Substitutions in a nanobody against a Bacillales zinc-binding protein

The surface this nanobody covers on its target, a zinc-binding protein from Bacillales, consists of a loop and the helical stretches on either side. It mixes polar and charged side chains with leucine, proline and phenylalanine. All structures and binding effects described here are computed, and none is measured.

Target sequence: MNRTKLPIVYSCSGCSSAAQTANMIAVKMDRENVAEMSCIAGVGGDVKPLVKMAKSGREIIAIDGCMLSCCKSSLSRHEVKPKHHFVLSDFNIPKLMGKDPNPELFSNAYSQILEQTRISN

Starting nanobody: EVQLVESGGGLVQAGGSLRLSCAASGFISSNDYFGWYRQAPGKQRVVVASINGEGKTFYPDSVKGRFTISRDNAKNTVYLQMNSLKPEDTAVYYCAKLDEEKGNDLHWGQGTQVTVSS

Numbering is sequential along each chain and follows no antibody scheme. Target residues are always marked as such, and all others belong to the binder.

In the starting model, the binder's CDR2 loop lies against target Ser89 to Asn92, while CDR3 runs along the target from Pro94 to Leu105. The framework also takes part: Arg45 and Val47 make backbone hydrogen bonds to target Asn108, and Trp108 rests against target Glu104.

The first variant has arginine in place of Asn31, a CDR1 residue with no steady target contact. With this substitution, the binder is predicted to bind more tightly than the starting design. Arg31 makes no steady contact either, so the contacts do not explain the gain. Arg31 is carried forward.

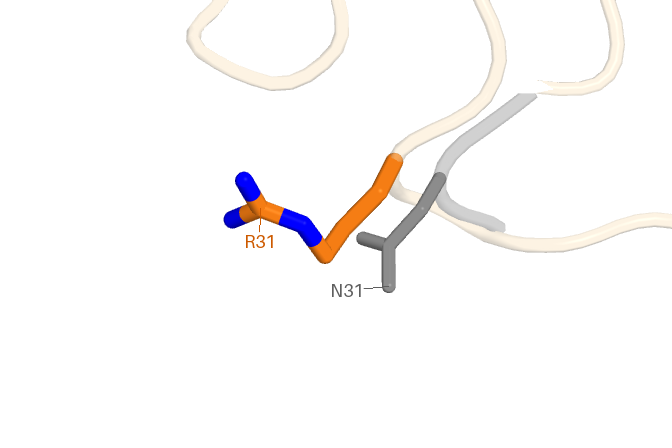
Arginine (orange) in place of Asn31 (gray), with no target residue (blue in the close-ups) near enough to be drawn. Here and below, any dashes link polar atoms that lie close in one sampled model; the text counts only contacts that most of the models share.

The next variant has isoleucine in place of Lys56, asparagine in place of Gly103 and serine in place of Asn104. Lys56, in CDR2, forms a salt bridge with target Asp90, hydrogen-bonds to the backbone of target Ser89, and bonds through its own backbone to target Asn92. In CDR3, Gly103 grazes target Leu96 and Lys99, while Asn104 lies against target Leu96 and Asn102 and hydrogen-bonds to the backbone of target Asp100. Where these substitutions are made, predicted affinity falls far below that of the best design so far. The binder cannot be placed reliably, so its new contacts are unknown. Losing the salt bridge may contribute, but the three effects cannot be separated.

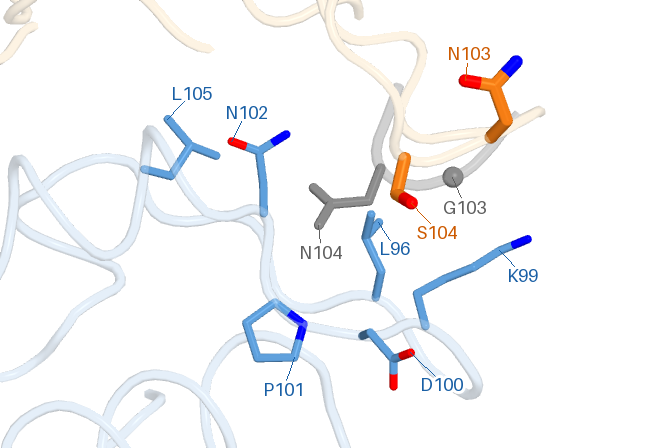
Serine in place of Asn104 and asparagine in place of Gly103, near target Leu96, Lys99, Asp100 and Asn102.

Serine in place of Arg31 is paired with aspartate in place of Phe58. Arg31 has no steady partner, whereas Phe58 in CDR2 sits against target Phe91, Asn92 and Gln112. What follows for predicted binding is a large impairment, and the model settles on no dependable arrangement. Trading an aromatic ring for a charge beside target Phe91 is a plausible cause, although Arg31 is lost too.

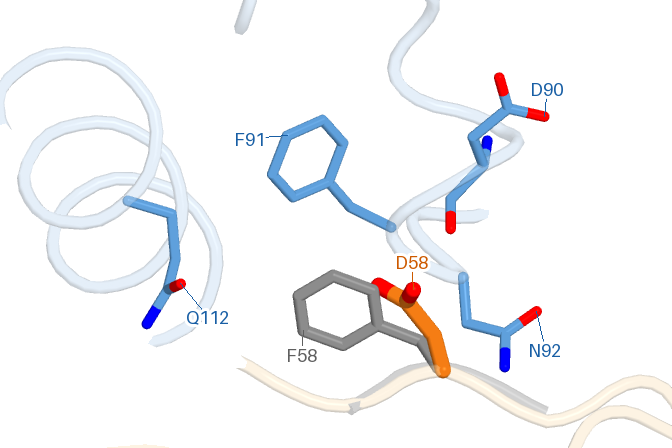
Aspartate in place of Phe58, laid onto the earlier design's pose, with target Asp90, Phe91, Asn92 and Gln112.

Another variant has histidine in place of Lys56, tryptophan in place of Glu100 and glutamate in place of Gly103. Lys56 holds the salt bridge to target Asp90. In the best design so far, Glu100 of CDR3 only brushes target Leu96, and Gly103 grazes target Leu96 and Lys99. Against that design, the computed outcome is strongly negative for binding, and the binder's position is uncertain. Histidine, shorter and mostly neutral, probably replaces lysine poorly, though either CDR3 substitution could also be responsible.

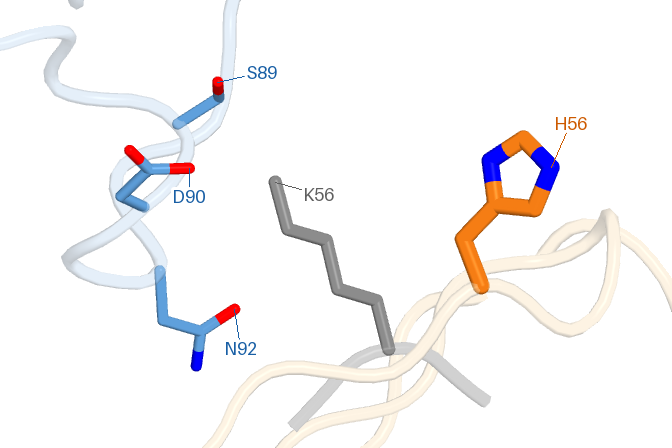
Histidine in place of Lys56, with target Ser89, Asp90 and Asn92.

Aspartate in place of Asn104 alters the residue that lies against target Leu96 and Asn102 and bonds to the backbone of target Asp100. With this substitution alone, the binder is predicted to bind far less tightly. Asp104 keeps only a faint contact with target Asn102, and the binder's Leu106 no longer rests on that residue. The two side chains are nearly the same shape, which points to chemistry: aspartate cannot donate a hydrogen bond to a backbone carbonyl, and it brings a negative charge near target Asp100.

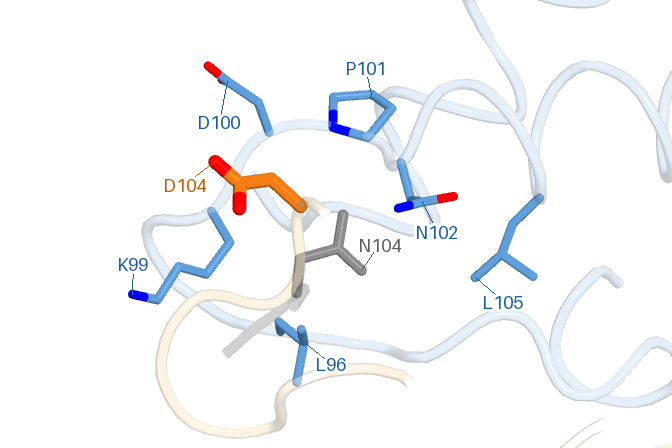
Aspartate in place of Asn104, with target Leu96, Asp100, Pro101 and Asn102.

Tyrosine in place of Lys56 comes with serine in place of Leu106. The lysine bonds to target Ser89, Asp90 and Asn92, and the leucine, in CDR3, leans on target Asn102 and Glu104. Where both are replaced, modelled affinity drops steeply. No trustworthy complex emerges. The variant gives up a charge pair in one loop and a nonpolar side chain in another, and either loss could matter.

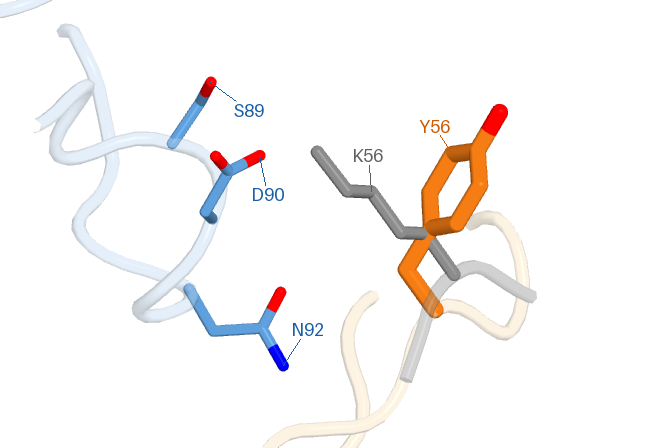
Tyrosine in place of Lys56, with target Ser89, Asp90 and Asn92.

Next come asparagine in place of Tyr33, isoleucine in place of Ser50 and asparagine in place of Ile51. Tyr33 in CDR1 covers target Asn92 and Pro94. In CDR2, Ser50 hydrogen-bonds to target Asn92 through both backbone and side chain, and Ile51 just reaches the same residue. The predicted consequence is a severe impairment of binding, with no reliable placement. All three positions border target Asn92, so a disturbed fit around it is a reasonable guess.

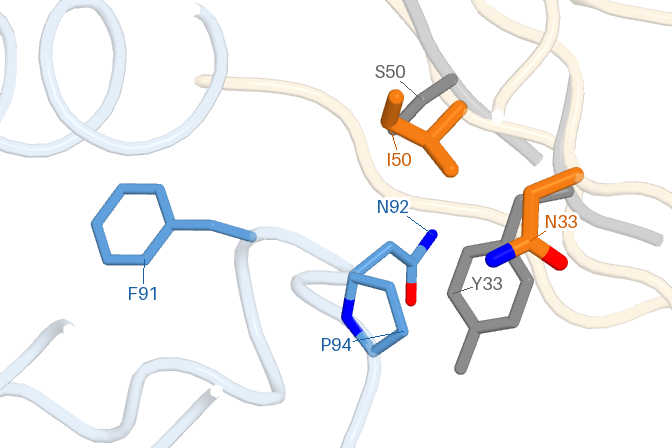
Asparagine in place of Tyr33 and isoleucine in place of Ser50, with target Phe91, Asn92 and Pro94.

Tyrosine in place of Ser50 changes only that hydrogen-bonding partner of target Asn92. Computed against the best design so far, the outcome is strongly negative for binding. The complex is too uncertain for contacts to be read. The position probably has room only for a small side chain, which would also fit the result for the variant carrying isoleucine there.

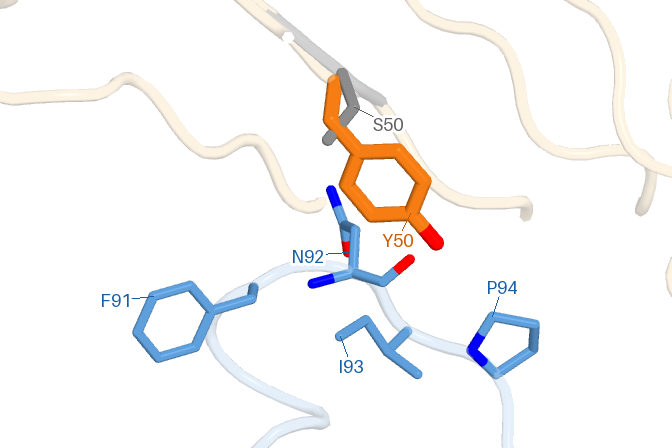
Tyrosine in place of Ser50, laid onto the earlier design's pose, with target Phe91, Asn92, Ile93 and Pro94.

The best design so far, still differing from the start only by Arg31, now receives threonine in place of Glu100 and glutamine in place of Gly103. Both old residues lightly touch target Leu96, and Gly103 also grazes target Lys99. With this pair, the binder is predicted to bind more tightly. Thr100 settles against target Leu96, while Gln103 only skims target Lys99. Elsewhere, Leu98 gains contact with target Leu105 and Lys102 makes a backbone hydrogen bond to target Lys99, though Asn104 no longer rests on target Asn102. Threonine's methyl group may suit the target leucine better than a carboxylate does, but this variant does not isolate it. Both substitutions are carried forward.

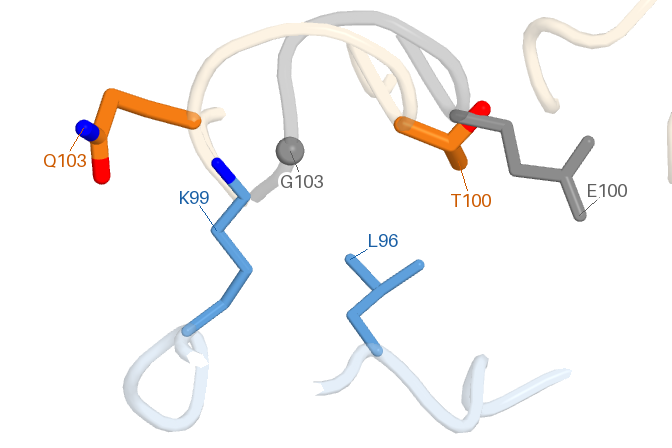
Threonine in place of Glu100 and glutamine in place of Gly103, with target Leu96 and Lys99.

Phenylalanine in place of Asn52 is combined with tyrosine in place of Asp105. Asn52 in CDR2 has a marginal contact with target Asn92, as Asp105 in CDR3 does with target Asn102. Where these substitutions are made, predicted affinity falls sharply, and the binder has no well-defined position. One or both rings may crowd the interface, since a light contact need not mean spare room.

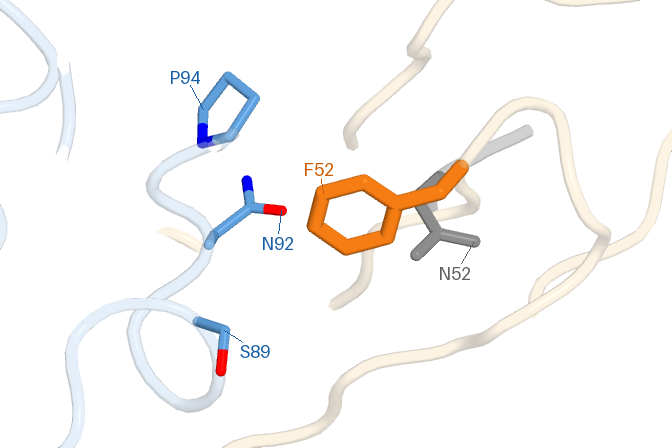
Phenylalanine in place of Asn52, with target Ser89, Asn92 and Pro94.

The binder is next changed by asparagine in place of Leu106, which lies against target Asn102 and Glu104. What follows in the model is a large impairment of binding. Asn106 hydrogen-bonds to target Asn102, and Tyr37 gains contact with target Asn108, but the leucine's close fit is gone. A hydrogen bond that must compete with water probably does not repay the loss of that nonpolar surface.

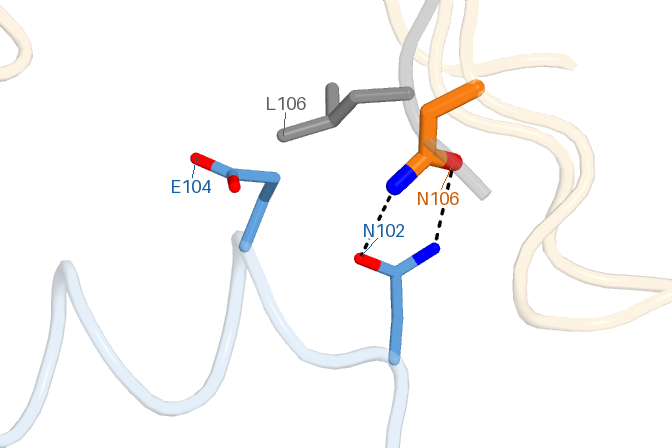
Asparagine in place of Leu106, with the old binder laid onto the new pose, beside target Asn102 and Glu104.

Another variant has methionine in place of Phe34, glycine back in place of Gln103 and asparagine in place of Asp105. Phe34 in CDR1 has no steady target contact, Gln103 skims target Lys99, and Asp105 skims target Asn102. Compared with the best design so far, the computed outcome is positive for binding. The new residues touch the target as little as the old ones, and Lys102 loses its backbone bond to target Lys99, so the contacts do not account for the gain. Removing a negative charge near target Asp100 and Glu104 might help, as might changes within the nanobody itself. All three substitutions are carried forward.

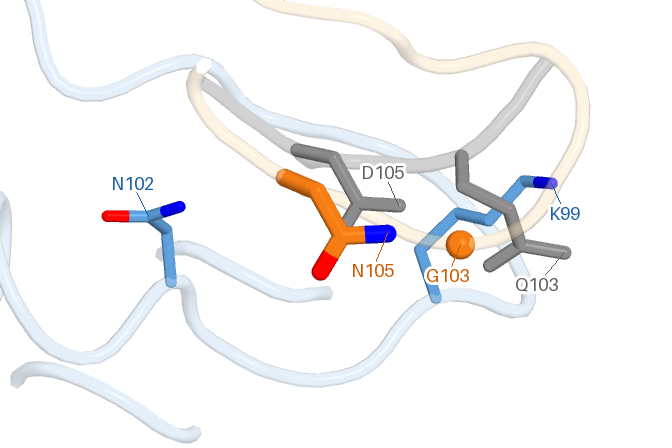
Glycine in place of Gln103 and asparagine in place of Asp105, with target Lys99 and Asn102.

Serine in place of Thr100 alters a residue that now rests on target Leu96 and makes a backbone hydrogen bond to target Lys99. With serine, the binder is expected to bind far less tightly. Ser100 hardly reaches target Leu96, and the backbone bond is absent. Serine keeps the hydroxyl but lacks the methyl group, which suggests that threonine's branch supplies the contact and may also steady the loop.

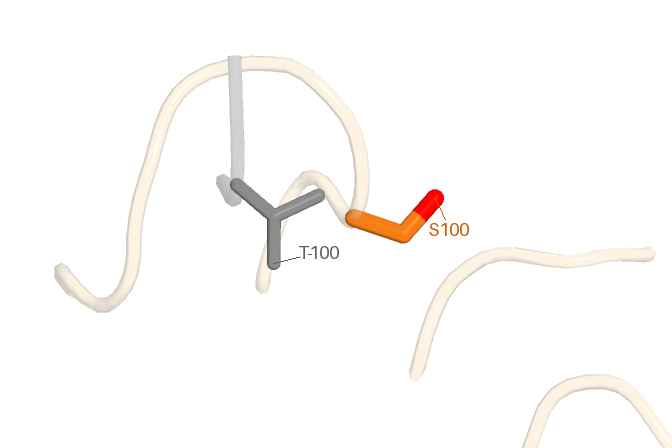
Serine in place of Thr100, with the old binder laid onto the new pose and no target residue near enough to be drawn.

Asparagine in place of Lys56 comes with alanine in place of Thr100. Lys56 bonds to target Ser89, Asp90 and Asn92, and Thr100 engages target Leu96 and Lys99. Where the pair is introduced, computed affinity drops a long way. Asn56 retains only the backbone bond to target Asn92. Ala100 merely brushes target Leu96, and Asn104 no longer lies against it. Both sites probably contribute, as the salt bridge is gone and alanine, like serine, has no branch.

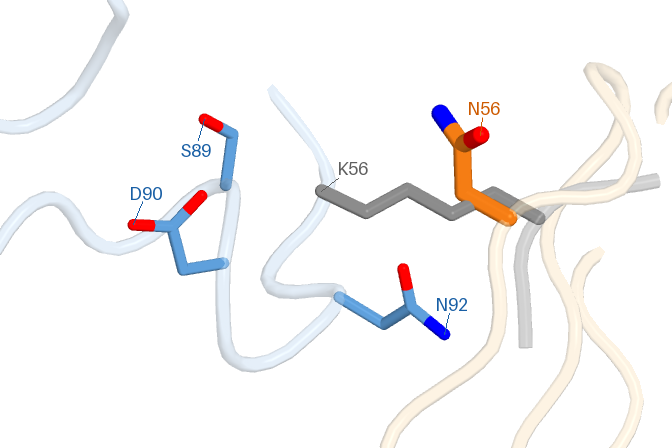
Asparagine in place of Lys56, with target Ser89, Asp90 and Asn92.

The binder is then changed by serine in place of Asn104 and tryptophan in place of Leu106. Asn104 currently lies against target Leu96 and Asn102, with hydrogen bonds to target Asp100 and Asn102, while Leu106 contacts target Asn102 and Glu104. A large impairment of predicted binding follows, and the model cannot place the binder with confidence. Serine may be too short to reach the target backbone, tryptophan may be too large for the leucine's space, or both.

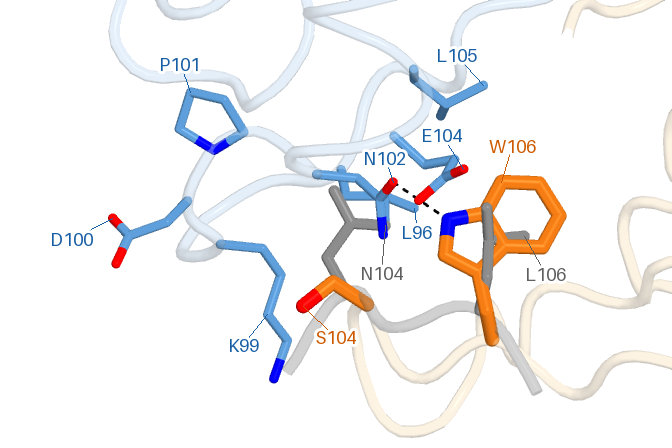
Serine in place of Asn104 and tryptophan in place of Leu106, with target Leu96, Asp100, Asn102 and Glu104.

Tyrosine in place of Phe58 is paired with phenylalanine in place of Leu98. Phe58 sits against target Phe91 and Asn92, and Leu98 in CDR3 against target Pro94 and Leu105. Computed against the best design so far, the outcome is strongly negative for binding. Both new residues keep the old contacts. Tyr58 also touches and hydrogen-bonds to target Gln112, and Phe98 reaches target Leu96 and Asn102. However, Thr100 loses its fit against target Leu96, as does Leu106 against target Asn102. The ring at position 98 may displace its neighbours, although a cost from Tyr58 cannot be excluded.

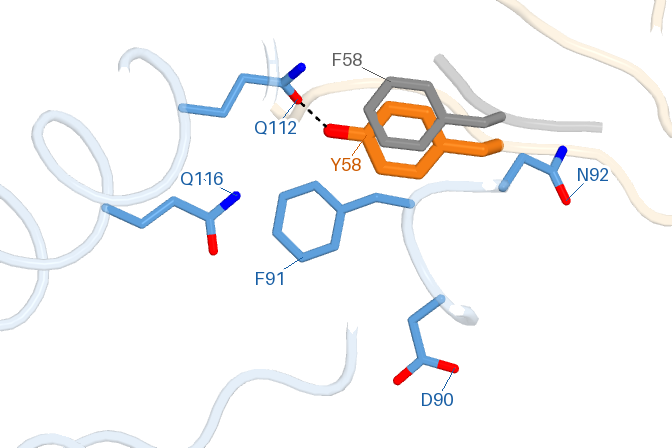
Tyrosine in place of Phe58, with target Phe91, Asn92, Gln112 and Gln116.

A further variant has serine in place of Lys56, serine in place of Thr57 and glutamate in place of Gly103. Lys56 bonds to target Ser89, Asp90 and Asn92, its neighbour Thr57 grazes target Asn92, and Gly103 grazes target Lys99. With these substitutions, the binder is predicted to bind far less tightly. Ser56 keeps only the backbone bond to target Asn92, Ser57 still grazes that residue, and Glu103 finds no steady partner. Loss of the lysine's side-chain bonds is a likely cause, consistent with every other variant at that position.

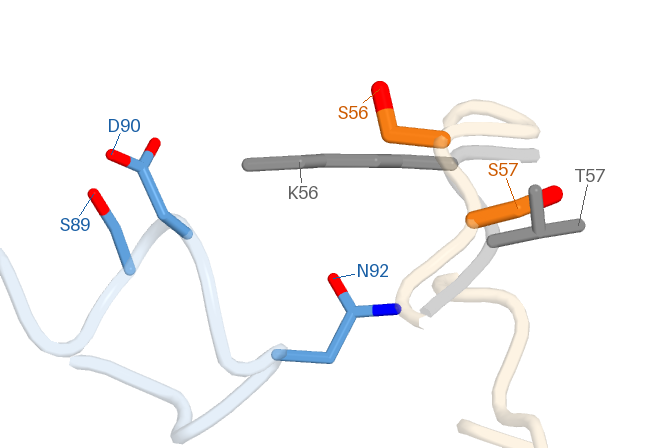
Serine in place of both Lys56 and Thr57, with target Ser89, Asp90 and Asn92.

The best design overall has arginine in place of Asn31, methionine in place of Phe34, threonine in place of Glu100 and asparagine in place of Asp105, with position 103 back at glycine. Its predicted binding is far better than that of the starting design, and its interface is modelled with moderate confidence.

Final nanobody: EVQLVESGGGLVQAGGSLRLSCAASGFISSRDYMGWYRQAPGKQRVVVASINGEGKTFYPDSVKGRFTISRDNAKNTVYLQMNSLKPEDTAVYYCAKLDTEKGNNLHWGQGTQVTVSS

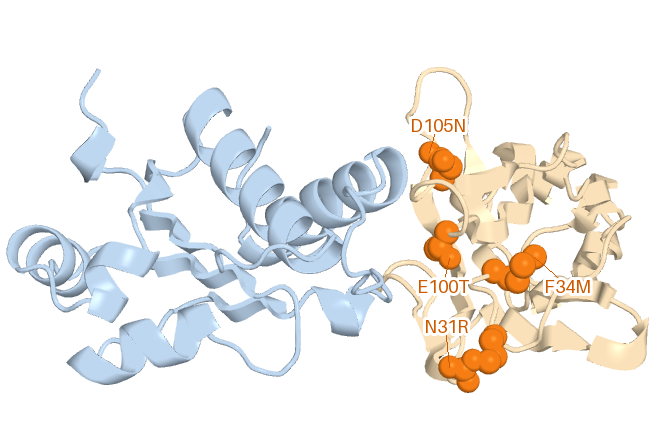
The whole final complex, with the target pale blue, the binder pale orange and the side chains that differ from the start as orange spheres.

Against this target, the predictions favor a CDR2 that fits closely around target Asn92. That means a small hydrogen-bonding serine at 50, asparagine at 52, lysine at 56 to pair with target Asp90, and phenylalanine at 58 against target Phe91. Of these, only Ser50 is tested alone. Every variant lacking Lys56 fares far worse in the model, but each carries other substitutions. The framework contacts remain untested: Gln44 with target Ser111, Arg45 and Val47 with target Asn108, and Trp108 with target Glu104.

In CDR3, the predictions favor a branched threonine at 100 against target Leu96, a neutral amide at 104 that can bond to the backbone of target Asp100, and a nonpolar leucine at 106 against target Asn102 and Glu104. Each is supported by a single substitution, while the case for leucine at 98 rests on a paired one. Arg31 is favored without a steady contact, and Met34, Gly103 and Asn105 are favored as a group. The predictions argue against bulk at 50, negative charge at 104, a smaller side chain at 100 and a polar one at 106. Less directly, they argue against charge at 58 and aromatic rings at 52, 98, 105 or 106, even where a larger residue adds contacts of its own.